The target is the Smg protein homolog from Aeromonas hydrophila. Its binding site is mostly helical, mixing aromatic and aliphatic side chains with many acidic ones, and it takes in an adjoining loop.

Target sequence: MFDVLMYLFETYIHSDADVMVEQNELTDELSRAGFDKDEIEKALNWLERLANLHDSEREVYVAASAQGSMRIYAPQELARLSTECRGFLLFLEQAQVLNAETREICIERLLELDKPDIELDDLKWVVMMVLFNVPGSENAYQQMEELVFDESDGVIH

Starting minibinder, 64 residues in three helices: HEEFYRFVAEVASKMPPGDKRKLLELLRRMQAAEGDPKRMLELNIAINIHMISVYPRRMREKRQ

The two are predicted to dock like this:
Amino acid sequence: MFDVLMYLFETYIHSDADVMVEQNELTDELSRAGFDKDEIEKALNWLERLANLHDSEREVYVAASAQGSMRIYAPQELARLSTECRGFLLFLEQAQVLNAETREICIERLLELDKPDIELDDLKWVVMMVLFNVPGSENAYQQMEELVFDESDGVIH
Amino acid sequence: HEEFYRFVAEVASKMPPGDKRKLLELLRRMQAAEGDPKRMLELNIAINIHMISVYPRRMREKRQ
Repeated sequence: MFDVLMYLFETYIHSDADVMVEQNELTDELSRAGFDKDEIEKALNWLERLANLHDSEREVYVAASAQGSMRIYAPQELARLSTECRGFLLFLEQAQVLNAETREICIERLLELDKPDIELDDLKWVVMMVLFNVPGSENAYQQMEELVFDESDGVIH
Repeated sequence: HEEFYRFVAEVASKMPPGDKRKLLELLRRMQAAEGDPKRMLELNIAINIHMISVYPRRMREKRQ
């Protein structure tokens, strides 16, 4: 499904149609590109879950958020998230761009990508999109945007 | 709802004119679709696709 997402992101920019993106139109375009129905469905479901973060109604998971303990990664998570990616997540949490709740959402979104090795650039755009969609994360989104895009001092690279 | 629309409009203001126009149009359509949850979801997904699709170009813009 990751390949479907990348295809969508590349082709959507070239579409000059102001047309709303109906699920049928997306499915037809992706099928024409040669993607399997199951992969298309997984990619669209991933995007739907991302968009649904906008829903402010959330389960109060027994205030599992009650503790600010260090994040311990399970073996499946370690297999998918490199030391570099985990370090970047820690950095974002230390800079208060992420909190425990948004960190967990980011990890969940990342692990649902079916890419075996999550790249740092994948991490960056997933974090951007989680913060874009989560209510109340507007300042964090802008901070993340500055970290990734803005080089007001032209520091490096 | 209005905080989100305002936020999206602010994000759009930082985009090149073509990308900005597309995002603002999607936003207007989402506002017009209030009361239709299926339509709003489709438009919200489209907004997310648009946001991610412009991300690589914004990265390259800094390198130029």

All structures and binding changes described here are computed rather than measured. Each variant mutates the binder and is compared with the parent sequence, meaning the best design up to that point.

## K14Y

As a result of K14Y, predicted affinity decreases slightly. In helix 1 of the binder, K14 forms a salt bridge with target E145, whereas the tyrosine only grazes target Q142. Giving up a charge pair for so little packing probably explains the small loss, and lysine stays.

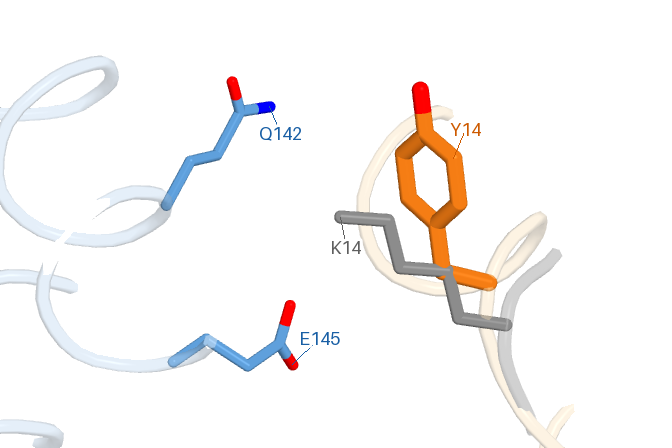
K14Y beside target Q142 and E145, with the old side chain in gray, the new one in orange and target residues in blue. These views use one predicted model apiece and draw its polar contacts as dashes; the text follows the consensus of the predictions, so the two can differ.

## V8W

The predicted affinity with V8W trails that of the parent sequence. The helix 1 valine rests against target F132. Tryptophan keeps that contact, hydrogen-bonds to the F132 backbone and reaches target H54. However, binder F4 moves off F132 onto neighboring residues, and binder K14 loses its salt bridge. The large indole seems to disturb more than it adds.

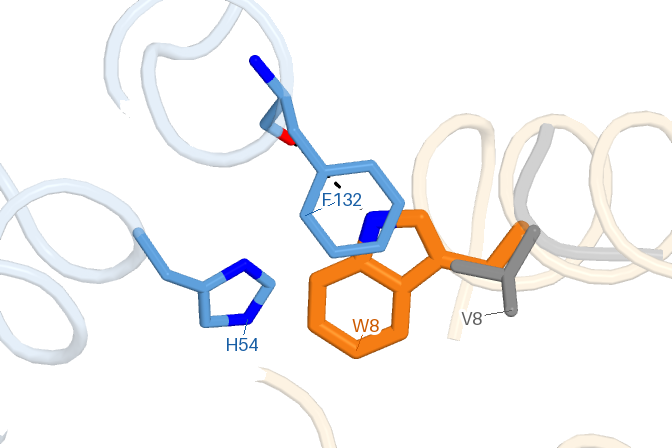
V8W with target H54 and F132.

## E42I/S53E

E42I/S53E, in helix 3, is predicted to disfavor binding. The isoleucine settles against target Q23, which the original glutamate only brushes. At position 53, glutamate trades the serine's contacts with target F9 and I13 for Y12 and M20. The binder shifts, and its F4 leaves target H54 and F132. A long, charged side chain may fit poorly by the nonpolar F9 and I13, though this variant cannot separate the two mutations.

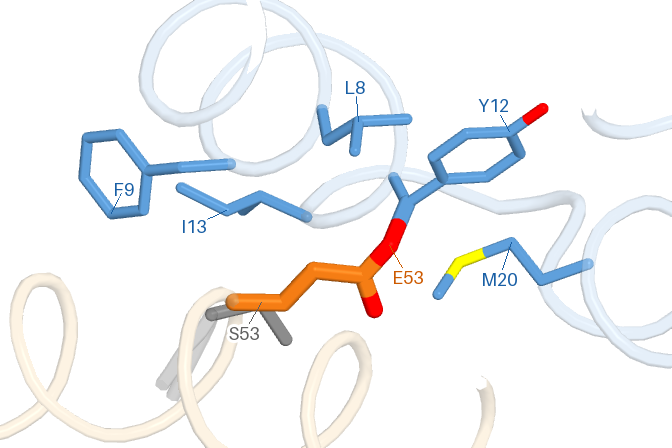
S53E among target L8, F9, Y12, I13 and M20.

## S53V

In the model, S53V is a regression from the parent sequence. Valine touches target F9 but no longer I13, and the binder again changes position, separating its F4 from target F132 and its L41 from target E48. Although the surface here is hydrophobic, a branched side chain may be too wide to let helix 3 sit in place.

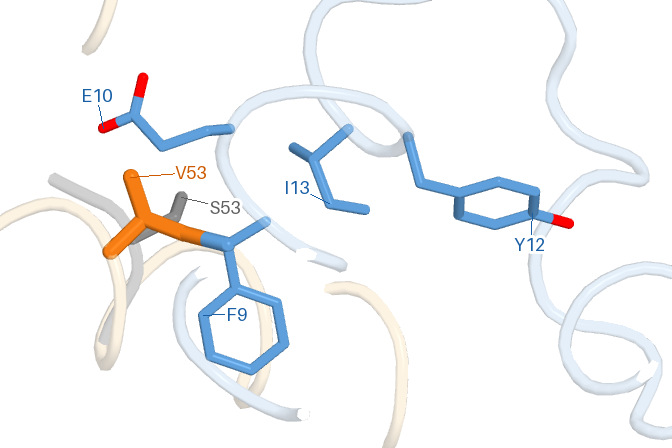
S53V near target F9, E10, Y12 and I13.

## K22Q/I45N

Following K22Q/I45N, predicted binding is essentially unaltered. In helix 2, the lysine's hydrogen bonds to the backbone of target Y12 and S15 give way to a glutamine that leans on Y12 and hydrogen-bonds to it. In helix 3, asparagine loses most of the isoleucine's packing against target L47 and E48. The effects may both be small or may cancel, and neither mutation is kept.

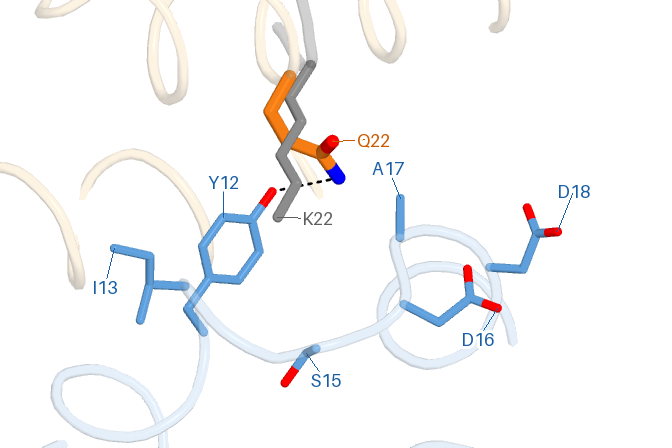
K22Q with target Y12, I13 and the loop from S15 to D18.

## S53A

With S53A, predicted affinity increases slightly. Alanine lies against target F9 and Y12, where serine meets F9 and I13, and binder H50 gains a hydrogen bond to Y12. Taken with the valine and glutamate variants, this suggests a tight spot that suits a small, nonpolar side chain. Alanine's preference for helices may also help. S53A joins the parent sequence.

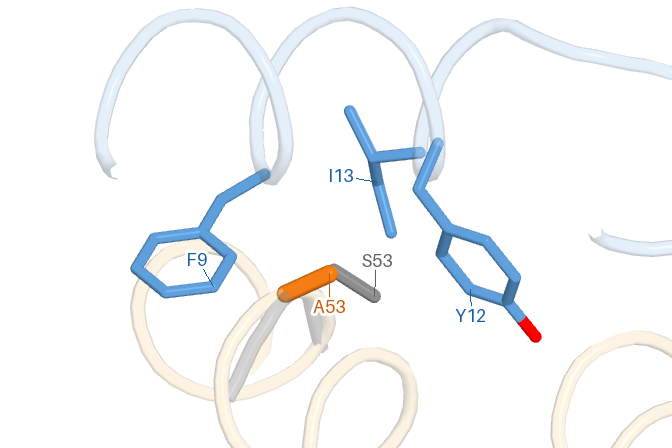
S53A against target F9, Y12 and I13.

## L43F

The computed affinity with L43F roughly equals that of the parent sequence. Leucine and phenylalanine at this helix 3 position both touch V21 in the target's loop. The larger ring finds no additional partner, which may be why it brings no benefit. Leucine is retained.

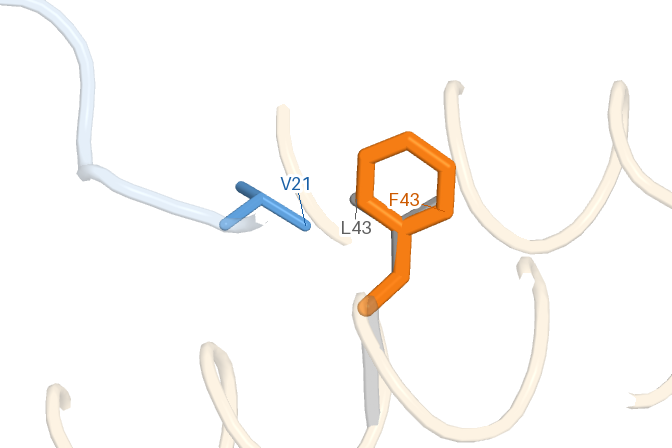
L43F next to target V21.

## I47M

I47M, in the middle of helix 3, has a neutral influence on modelled binding. Methionine takes over the isoleucine's contact with target F132. Nearby, binder I49 gains target L26 while binder N44 lets go of target A51. Either hydrophobic side chain appears able to cover this part of the F132 ring, and the parent sequence is unchanged.

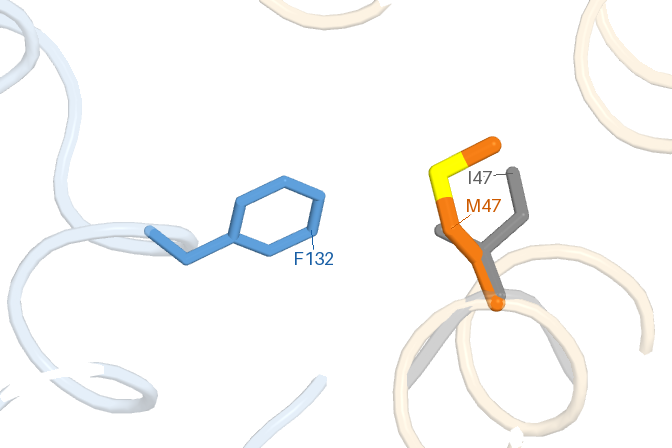
I47M next to target F132.

## M59V

For M59V, the prediction is no real change from the parent sequence. Near the end of helix 3, methionine spans target V148 and F149. The shorter valine reaches only F149, while binder K62 picks up V148. That handover may offset the lost reach, but the mutation is not adopted.

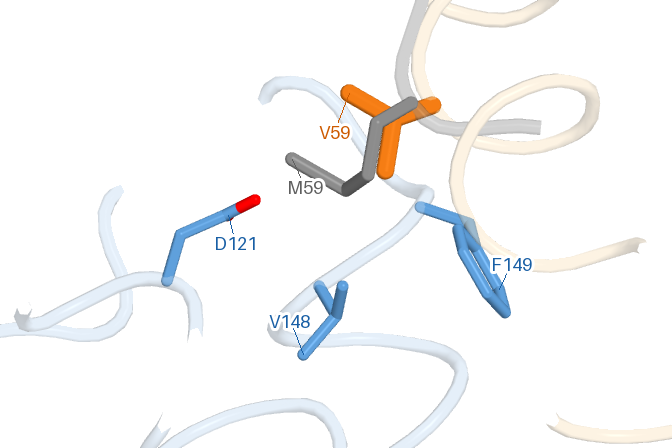
M59V with target D121, V148 and F149.

## P56F

Following P56F, predicted binding is enhanced. Proline makes no lasting contact with the target, but phenylalanine nestles among target M6, F9, I13 and W125. The ring probably fills a vacant hydrophobic pocket, and removing a proline may also make helix 3 more regular. The gain comes even though binder K14 loses its salt bridge to target E145 and binder H50 parts from target Y12. P56F is carried forward with S53A.

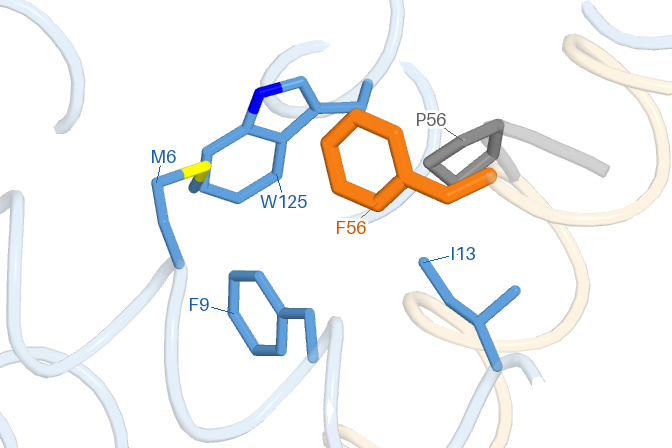
P56F among target M6, F9, I13 and W125.

## A53L

As a result of A53L, computed affinity decreases. In the current parent, alanine touches target Y12, and leucine adds F9. Its neighbors lose out, however, with binder I49 leaving target Y12 and binder F56 leaving target I13. As with valine and glutamate, extra bulk here seems to disrupt the surrounding fit, so alanine stays.

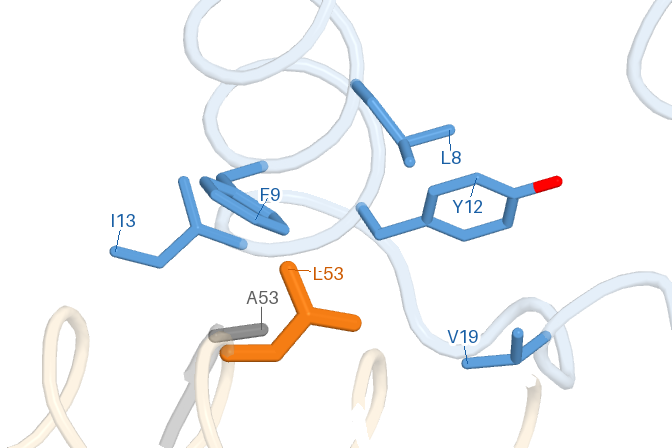
A53L with target L8, F9, Y12, I13 and V19.

## F7N

The affinity expected from F7N about matches that of the parent sequence. The helix 1 phenylalanine lies across target F132, E138 and Y141, whereas asparagine keeps only E138 and hydrogen-bonds to it. Binder V11 gains contact with target F132 as binder F4 loses it. The polar contact and this repacking may compensate for the missing ring. The mutation is not kept.

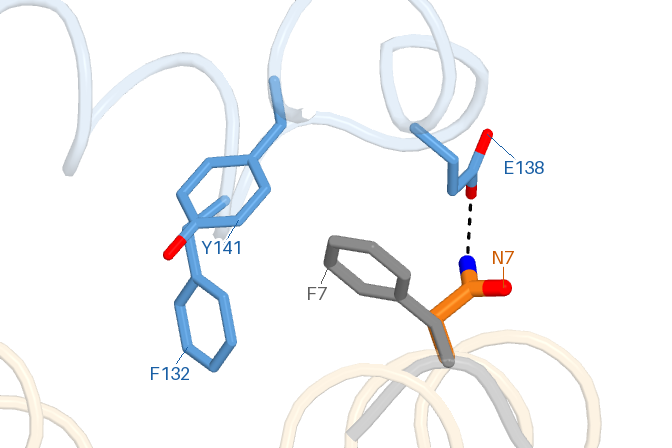
F7N with target F132, E138 and Y141.

## K22S

K22S, facing the target's loop, is predicted to be neutral for binding. In this parent, lysine runs alongside target D16 and hydrogen-bonds to its backbone, and serine still manages a hydrogen bond to D16. Together with the earlier glutamine variant, this suggests that position 22 needs neither length nor positive charge. Lysine remains.

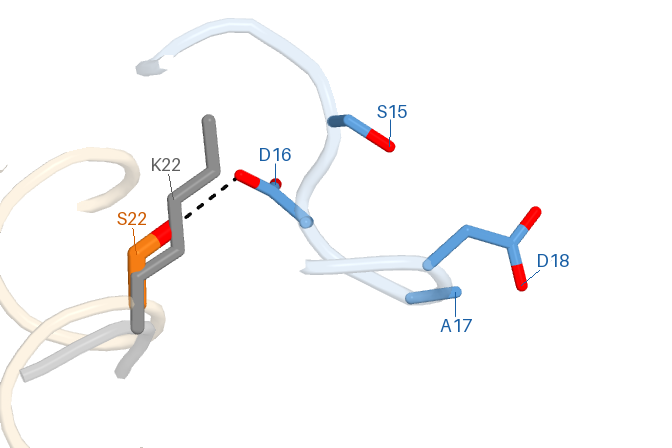
K22S beside target S15, D16, A17 and D18.

## R29K/I47M

R29K/I47M leaves the prediction level with the parent sequence. The helix 2 arginine only skims target V21, and lysine has no consistent partner, so little seems to be at stake there. Methionine again preserves the contact with target F132, and binder N44 again releases target A51. The result agrees with I47M alone, and neither mutation is carried forward.

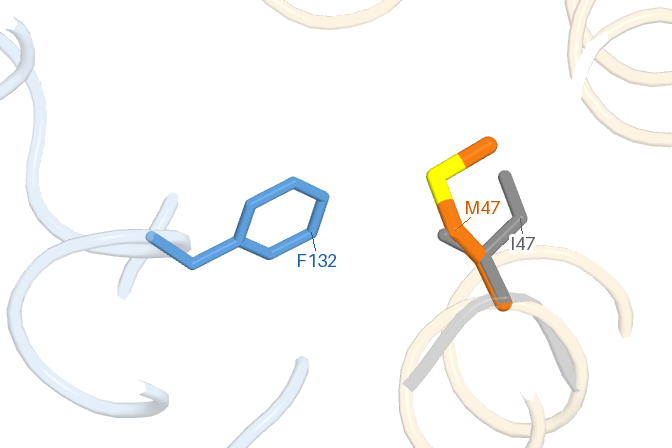
I47M, from the R29K/I47M variant, with target F132.

## L41R

After L41R, modelled binding is about the same. Early in helix 3, leucine rests on target E48. Arginine keeps that contact, forms a salt bridge with E48 and hydrogen-bonds to target Q23. Meanwhile, binder R39 loses its salt bridge to target E22 and binder I45 comes away from target L47. Gains and losses plausibly balance, and leucine stays.

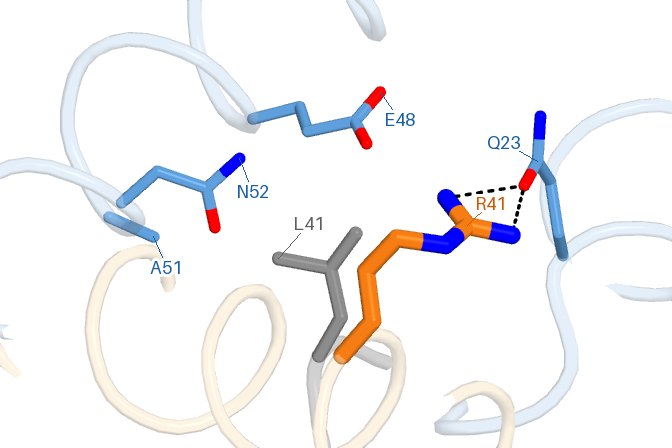
L41R with target Q23, E48, A51 and N52.

## H1D/N48D

With H1D/N48D, predicted affinity increases. At the binder's N terminus, histidine hardly meets the target, whereas aspartate hydrogen-bonds to target H54, though close to the like-charged D55. In helix 3, D48 keeps the asparagine's contacts with target L50 and M129 and its hydrogen bond to N133, but loses A51. Binder N44 switches its hydrogen bond from the backbone of target A51 to N133.

The rearranged hydrogen bonds may contribute, but the contacts do not clearly explain the gain, and neither mutation is tested alone. Both are kept.

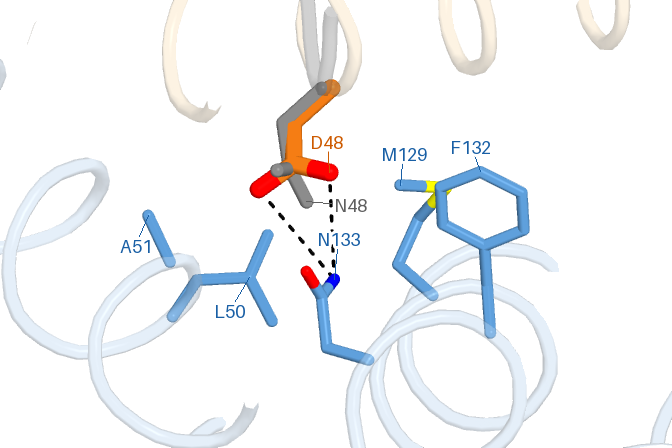
N48D among target L50, A51, M129, F132 and N133.

## The resulting design

The best design is H1D/N48D/S53A/P56F. It is predicted to bind far better than the starting sequence, and its interface is modelled with confidence.

Final sequence: DEEFYRFVAEVASKMPPGDKRKLLELLRRMQAAEGDPKRMLELNIAIDIHMIAVYFRRMREKRQ

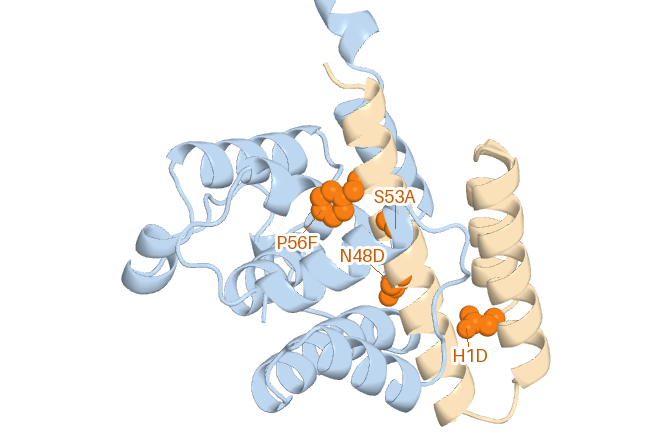
The final complex, with the target in pale blue, the binder in pale orange and the side chains that differ from the start as orange spheres.

## What the target wants from a binder

The predictions favor a largely hydrophobic face on helix 3 as the core of the interface. Binder I49, I52, Y55 and F56 cover the patch around target F9 and W125, with an aromatic ring at 56 plainly preferred to proline. Position 53 does best small, with alanine slightly ahead of serine. Binder I47 and M51 join F4 and V8 from helix 1 around target F132, where methionine serves as well as isoleucine at 47.

Among polar residues, the predictions favor aspartates at 1 and 48, taken as a pair, which hydrogen-bond to target H54 and N133 respectively. In the final model, binder R21, R39, R58, R60 and K62 pair with acidic target residues around the core, although none is tested directly. Binder positions 7, 22, 41, 43 and 59 tolerate the substitutions tried without a predicted gain.

The changes to avoid are larger side chains at 53, tryptophan at 8 and, more mildly, tyrosine in place of the salt-bridging K14 of the starting design. In these models, a larger residue helps where it appears to fill empty hydrophobic space, and tends to hurt where its new contacts come at the expense of its neighbors' packing.